Target, a Streptomyces DNA primase/polymerase bifunctional N-terminal domain-containing protein: MDWIPLSGFHLRKAGVQFDAVRIEGETGRCVADLMEELTGGDPGPIVADAAGRRPVYFLVPPRSTSHRPWPEVAVPFNSGPGKVSYVPVPALCGHTWPLSWRCVPSGPDRFVHTPLLNSVVWQLRGTSHSGDG

Starting binder, a 122-residue nanobody (VHH): AVQLQASGGGFVQPGGSLRLSCAASGFTYRGFIEGWFRQAPGKEREFVSAIGTSDGTTYYADSVKGRFTISRDNSKNTVYLQMNSLRAEDTATYYCAAFRAVKEKASYERYWGQGTQVTVSS

In silico complex, binder last:
């Protein structure tokens, strides 16, 4: 996989080899947990940032984040006319802090399933009405 | 409380079909993702299929893709798994599960039903 750096981390242009969806903080980690369960432990590549707002990046197939709505909590990263977005990608080993692989890519064409991720994220919008007990 | 009851299992010959049902009670709101998992004796539980209650998006494990179809009837609060072209390796106890995000706690509630046995043999 030629888009993973040998050391440290590197910014990669979205829309080339993958798009990404960014979800901040514990919400992003919650989504990552559920994606692991719903996929039997292989949700696709997920990058976590321990600094700042602690975003989580779900790496999805290129050009798969356009043409579908995302709730405010989930920010799509793609590129097109007049727009260029970059996604931080850490190396598989060595000093990559504050970035790490929450889930490493399991193969060159194994990305996070965009429709499933979209469904999971939209469930967060409905939880206020389903939280009674 | 949330309760899930799987049913519809049985004995079937290879190449045959079965339809599993998962009836839910105790959750009256949208905001769940529901799924099917299975476990054969001596093996780990494995994911089979999932469906979102809001948009109907479906996902399938590679081993069942093209043979199994998940669907939901919201009026009956029931999820179905249509299993076609069954093989001996599909023999397992099938469990349905439901998952709900609790964003204030950064967690998901997890609900599991009792299993239903599917046996595929000559």
């Amino acid at each position: 996989m030629d888009w993973i750096p040998l050391s440290g981390f590197h910014l990669r242009k979205a829309g080339v080899q993958f798009d990404a969806v960014r979800i901040e903080g514990e919400t992003g980690r919650c989504v990552a947990d559920l994606m692991e369960e719903l996929t039997g432990g292989d949700p696709g590549p997920i990058v976590a940032d321990a600094a700042g707002r602690r975003p989580v990046y779900f790496l999805v197939p290129p050009r798969s984040t356009s043409h579908r709505p995302w709730p405010e909590v989930a920010v799509p990263f793609n590129s097109g006319p007049g727009k260029v977005s970059y996604v931080p990608v850490p190396a598989l080993c060595g000093h990559t802090w504050p970035l790490s692989w929450r889930c490493v890519p399991s193969g060159p064409d194994r990305f996070v399933h965009t429709p499933l991720l979209n469904s999971v994220v939209w469930q967060l919008r409905g939880t206020s009405h389903s939280g009674d007990g | 409380a949330v309760q899930l009851q799987a049913s519809g299992g049985g004995f079937v010959q290879p190449g045959g079909s079965l339809r599993l049902s998962c009836a839910a009670s105790g959750f009256t709101y949208r905001g769940f993702i529901e799924g099917w998992f299975r476990q054969a004796p001596g093996k780990e539980r494995e994911f089979v299929s999932a469906i979102g209650t809001s948009d109907g998006t479906t996902y399938y494990a590679d081993s069942v893709k093209g043979r199994f179809t998940i669907s939901r009837d919201n009026s009956k609060n029931t999820v179905y798994l249509q299993m076609n072209s069954l093989r001996a390796e599909d023999t397992a106890t099938y469990y349905c599960a439901a998952f709900r995000a609790v964003k204030e706690k950064a967690s998901y509630e997890r609900y599991w039903g009792q299993g239903t046995q599917v046996t595929v043999s000559s």

The site consists mainly of two helical stretches of the target, E26 to T39 and P115 to L124. They present nonpolar side chains, including L34, L38, L116 and V120, among polar ones such as D33, E37, S119 and Q123. Numbering is sequential along each chain, not by an antibody scheme, and every mutation is in the binder. All structures and binding effects here are computed, not measured. Each trial is compared with the reference, the best design up to that point.

Trial 1 makes Y59G in CDR2, removing a ring that rests on target T39, H113 and L116. Grafting it onto the starting design is predicted to loosen its grip. G59 makes no lasting contact and the binder shifts. New contacts from binder I33 and Y108 apparently do not make up for the ring.

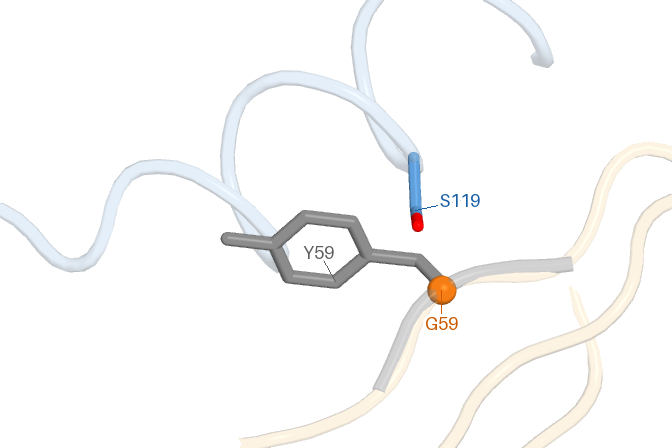
Y59G near target S119, with the old binder laid onto the new pose, the old side chain in gray, the new residue in orange and the target in blue. Dashes in these pictures mark polar contacts in a single prediction; a bond that most other predictions lack is treated as absent in the text.

Trial 2 combines G52L and T57V in CDR2 with R100N in CDR3. G52 grazes target S119, T57 lies against target P115, and R100 brushes target G131 and D132. Predicted affinity turns out about the same. In a shifted pose, L52 meets S119, V57 stays on P115 and N100 has no steady partner. Binder Y108 gains target E37 while binder I33 loses target V120, so the changes may cancel.

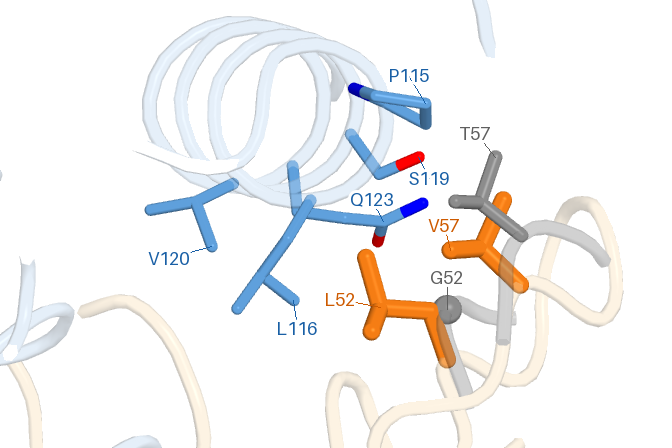
T57V and G52L beside target P115, L116, S119, V120 and Q123.

Trial 3 makes F32T in CDR1, Y59S in CDR2 and Y108M in CDR3. F32 skims target Q123, Y59 covers target T39, H113 and L116, and Y108 lies on target C30 and L34. All told, the variant is predicted to bind far more weakly. No reliable pose emerges. Losing three aromatic rings probably removes too much packing, though their shares cannot be separated.

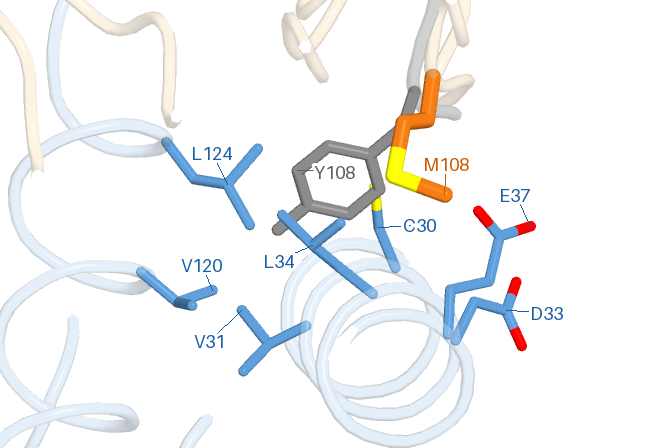
Y108M with target C30, D33, L34, E37 and L124.

Trial 4 alters CDR3 with F99N, A101T and Y108V. On the target, F99 contacts L34 and L38, A101 contacts L124, and Y108 contacts C30 and L34. The expected effect is that binding gets much weaker. The binder again cannot be placed with confidence, plausibly because both rings over target L34 are gone.

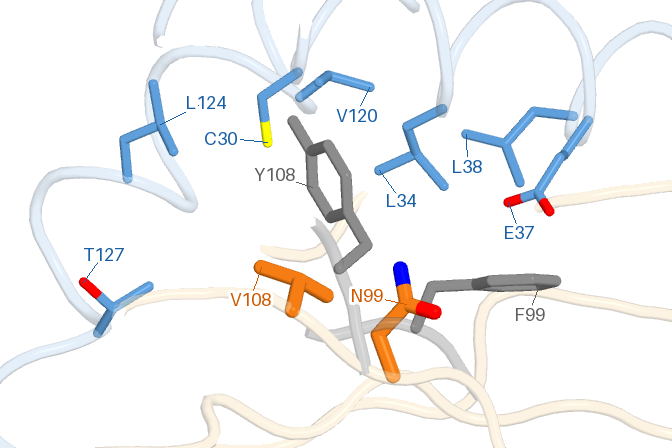
Y108V and F99N, laid onto the earlier design's pose, near target C30, L34, E37 and L38.

Trial 5 makes R100T alone, replacing an arginine in marginal contact with target G131 and D132. Grafting it onto the reference improves its predicted grip. T100 has no steady contact itself, but binder Y108 now packs against target D33 and E37 and hydrogen-bonds to E37, while binder A101 leaves target L124. The benefit seems indirect, perhaps because a short, branched residue helps CDR3 settle. R100T is carried forward.

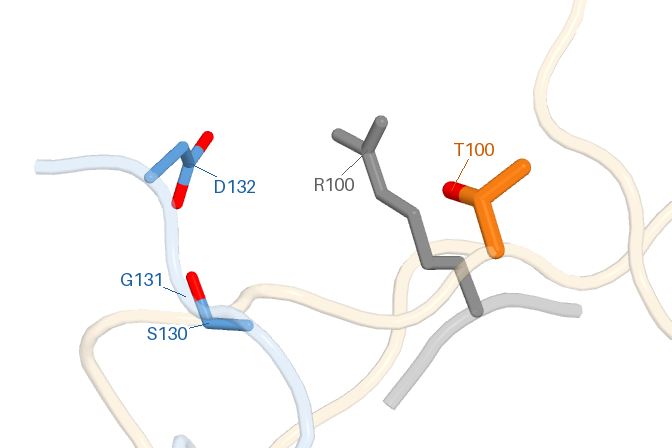
R100T near target S130, G131 and D132.

Trial 6 makes G52D, where the glycine lies just within reach of target S119. Computed affinity turns out far lower. D52 forms a hydrogen bond to S119, but binder D55 loses its own, and binder A106 comes off target E26. The two nearby carboxylates probably repel each other and compete for one hydroxyl.

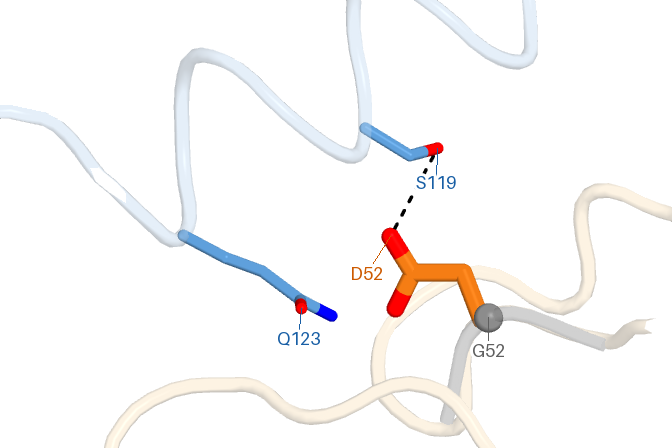
G52D beside target S119 and Q123.

Trial 7 combines D55E, A106V and Y108K. D55 hydrogen-bonds to target S119, A106 touches target E26, and Y108 spans target C30, D33, L34 and E37. Overall, the variant is modelled as binding much more weakly. E55 disengages and V106 stays on E26. K108 keeps C30 and forms a salt bridge with D33 but gives up L34 and E37. The new charge pair seems a poor exchange for the lost ring packing and hydrogen bonds.

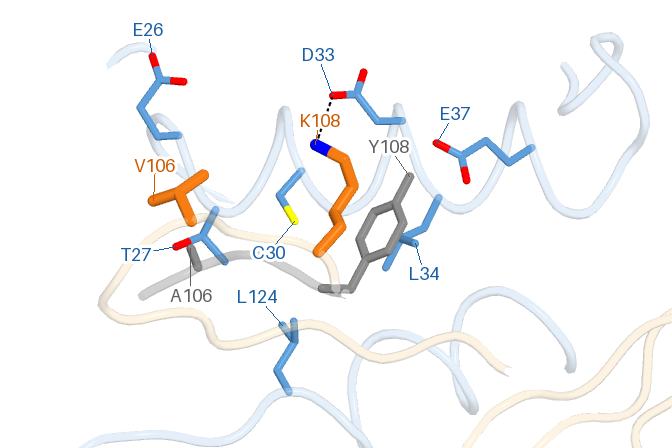
Y108K and A106V with target E26, C30, D33, L34 and E37.

Trial 8 makes F32I, G52A and S54L. F32 and G52 lightly touch target Q123 and S119, respectively, and S54 in CDR2 has no regular partner. The predicted effect is that binding gets stronger. L54 packs against target W122, the I32 backbone hydrogen-bonds to Q123, and binder T57 gains a hydrogen bond to S119, which A52 still only grazes. Leucine suits the broad nonpolar face of tryptophan, but no single mutation can be credited. All three join the reference.

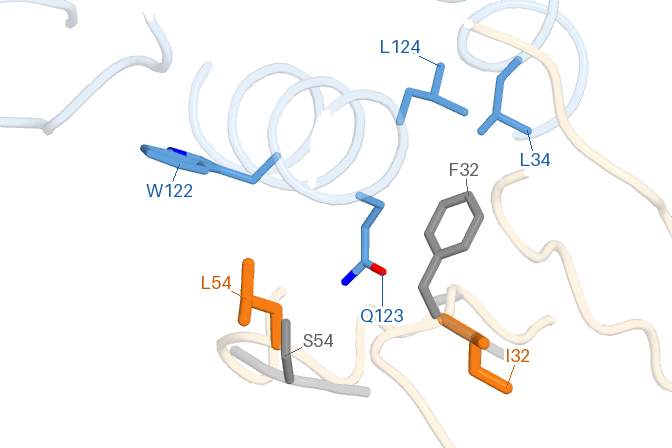
F32I and S54L with target L34, W122, Q123 and L124.

Trial 9 introduces F99Y, A101R and A106P. F99 rests on target L34, E37 and L38, A101 brushes target Q123 and L124, and A106 sits on target T27. Adding these to the reference leaves its predicted grip essentially unchanged. Y99 keeps the packing and adds a hydrogen bond to E37, R101 stays peripheral and P106 retains T27. Gains at binder I32 and L54 may be offset by losses at binder I33 and Y108.

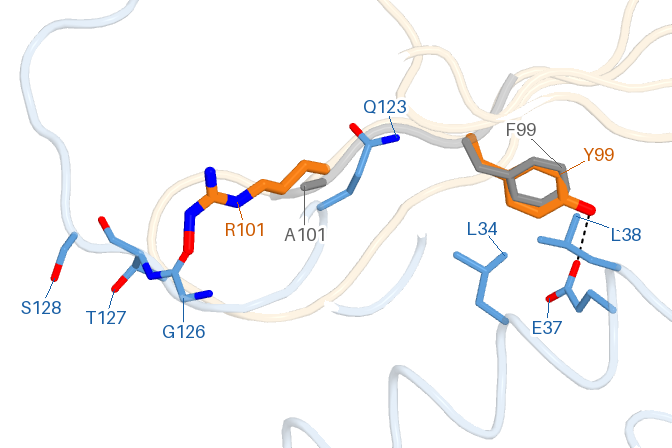
F99Y and A101R with target L34, E37, L38 and Q123.

Trial 10 pairs F99Y and A106P, replacing the same contacts, with K103S, at a CDR3 lysine that skims target S128. Predicted affinity turns out lower. Y99 again bonds to target E37, P106 touches target E26 and T27, and S103 makes a backbone-to-backbone hydrogen bond with S128. However, binder I33 loses target Q123 and binder L54 loses target W122, which may outweigh the added bonds.

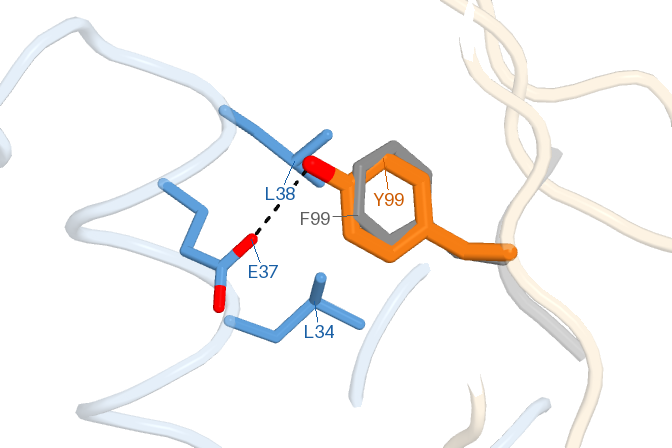
F99Y against target L34, E37 and L38.

Trial 11 combines T57A, F99Y and A106K. T57 lies on target P115 and L116 and bonds to target S119, F99 covers target L34, E37 and L38, and A106 meets target T27. All told, the variant is expected to bind far more weakly. A57 keeps only P115, K106 makes only glancing contacts, and Y99 behaves as before. Reduced packing at position 57 and a lysine near target R125 are both plausible causes.

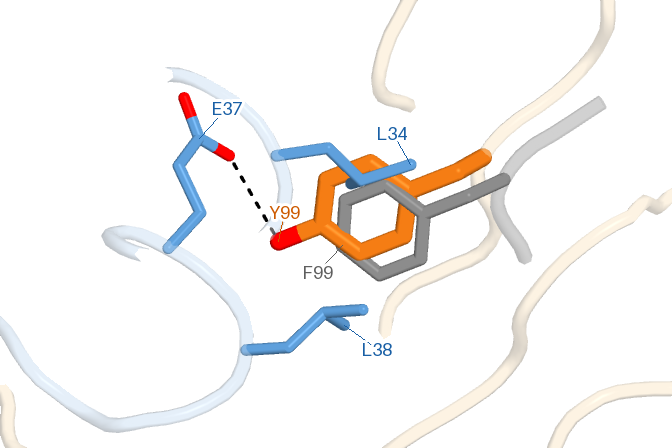
F99Y with target L34, E37 and L38.

Trial 12 makes F99N alone, removing the ring from target L34, E37 and L38. The computed effect is that binding gets much weaker. N99 reaches only L34, and binder Y108 loses target L124. A small polar amide apparently cannot cover this leucine patch, which may also account for part of the loss in trial 4.

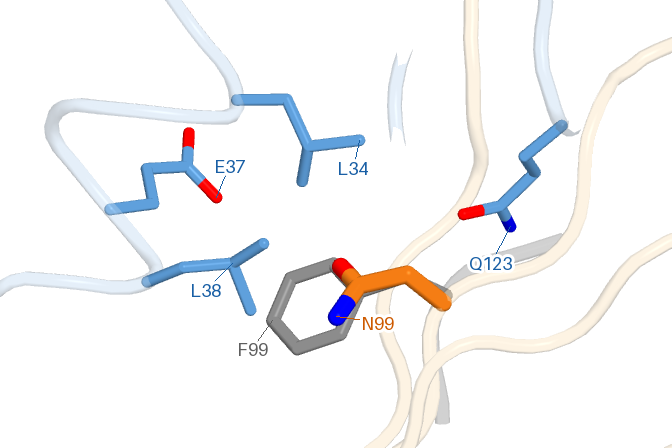
F99N with target L34, E37, L38 and Q123.

Trial 13 makes G31M, D55S and S107N. G31 in CDR1 grazes target Q123, D55 bonds to target S119, and S107 in CDR3 brushes target C30 and L124. Grafting them onto the reference loosens its modelled grip. S55 keeps the hydrogen bond, and M31 and N107 remain marginal. Binder I32 and L54 gain some packing, but L54 leaves target W122 and binder I33 leaves target V120 and Q123, possibly the costlier changes.

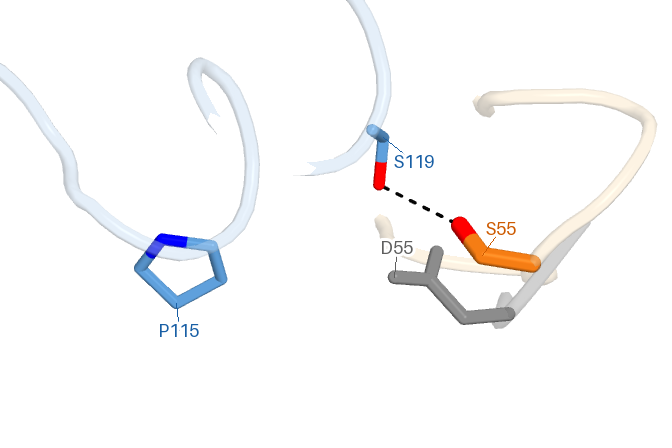
D55S beside target P115 and S119.

Trial 14 combines G31A, I32Y and A106V. G31 skims target Q123, the I32 backbone bonds to that same residue, and A106 rests on target T27. Affinity is predicted to be lower. A31 and Y32 preserve the earlier contacts, V106 adds target C30, and binder Y108 loses target L124. These small differences do not clearly explain the result.

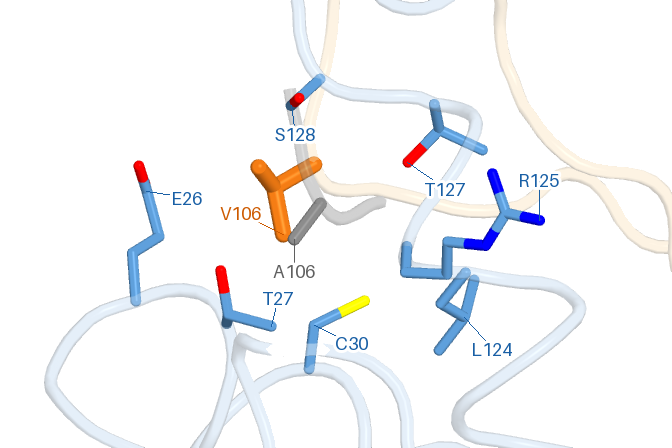
A106V among target E26, T27, C30 and L124.

Trial 15 makes D55E alone, lengthening the side chain that bonds to target S119. The variant is predicted to bind more weakly. E55 keeps the bond and also packs against S119, but neighbouring binder L54 comes off target W122. Fitting the extra methylene probably displaces this part of CDR2.

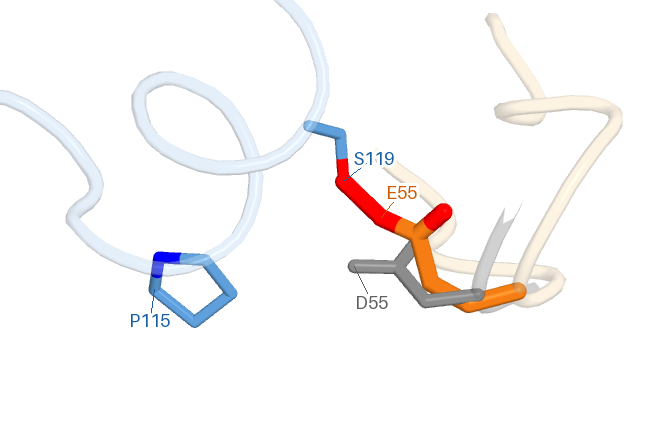
D55E beside target P115 and S119.

Trial 16 makes R30S, T57V and A106P. R30 in CDR1 brushes target S130, T57 engages target P115, L116 and S119, and A106 touches target T27. The expected effect is that binding gets neither stronger nor weaker. S30 has no steady contact, V57 keeps only P115, and P106 adds target E26 and H129. Either the T57 hydrogen bond is dispensable or the proline's extra packing compensates. The reference stays as it is.

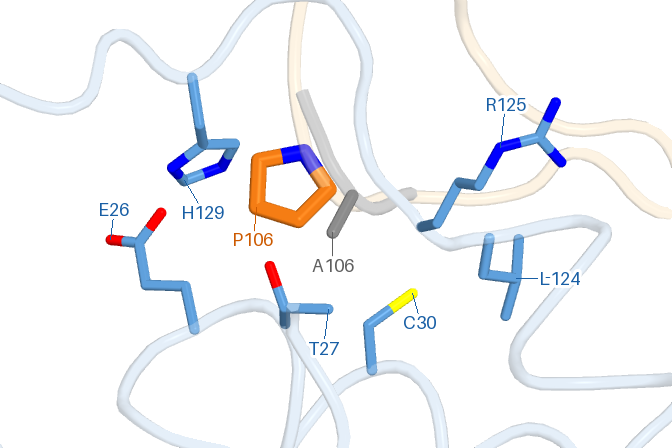
A106P among target E26, T27, C30 and H129.

Trial 17 combines D55E, K103G and Y108L. D55 bonds to target S119, K103 grazes target S128, and Y108 covers target C30, D33, L34, E37 and L124, with a hydrogen bond to E37. Grafting these onto the reference is predicted to loosen its grip greatly. No dependable pose is found. D55E is already unfavourable alone, and losing the tyrosine probably adds to the cost.

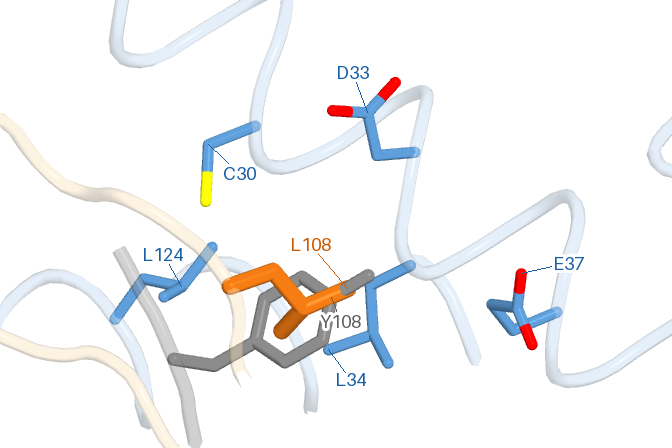
Y108L with target C30, D33, L34, E37 and L124.

The best design overall comes from trial 8 and carries F32I, G52A, S54L and R100T. It is predicted to bind far better than the start, with a confidently modelled interface.

Final sequence: AVQLQASGGGFVQPGGSLRLSCAASGFTYRGIIEGWFRQAPGKEREFVSAIATLDGTTYYADSVKGRFTISRDNSKNTVYLQMNSLRAEDTATYYCAAFTAVKEKASYERYWGQGTQVTVSS

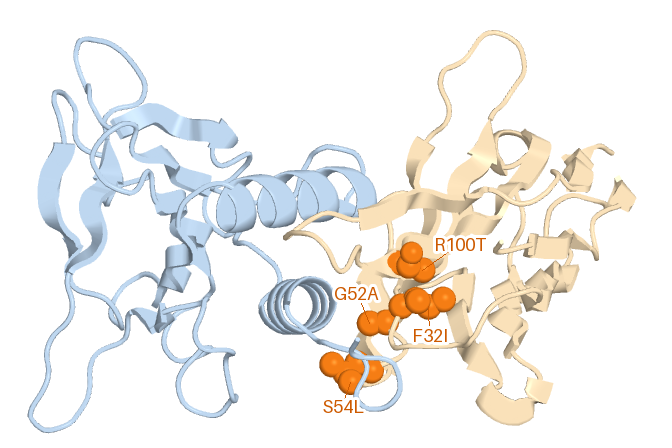
The final complex, with the target in pale blue, the binder in pale orange and the side chains that differ from the start as orange spheres.

The predictions favour a binder that covers the nonpolar faces of both target helices. The clearest needs are aromatic side chains at binder 99, over target L34 and L38, and at binder 59, over target T39, H113 and L116. Tyrosine also appears preferred at binder 108, where it combines packing with a hydrogen bond to target E37, although it is only ever replaced alongside other mutations. Binder I33 and F47 add packing on target L38, and salt bridges join binder R110 to target E37 and binder D62 to target R110, but none of these is tested by mutation.

In CDR2, the favoured arrangement has an uncharged residue at 52, leucine at 54 against target W122, aspartate at 55 bonded to target S119, and threonine or valine at 57 on target P115. Threonine is favoured over arginine at binder 100, and isoleucine at binder 32 belongs to the best combination. The predictions argue against an acid at 52, a longer acid at 55, removal of the rings at 59, 99 or 108, and new polar contacts that come at the expense of nonpolar packing.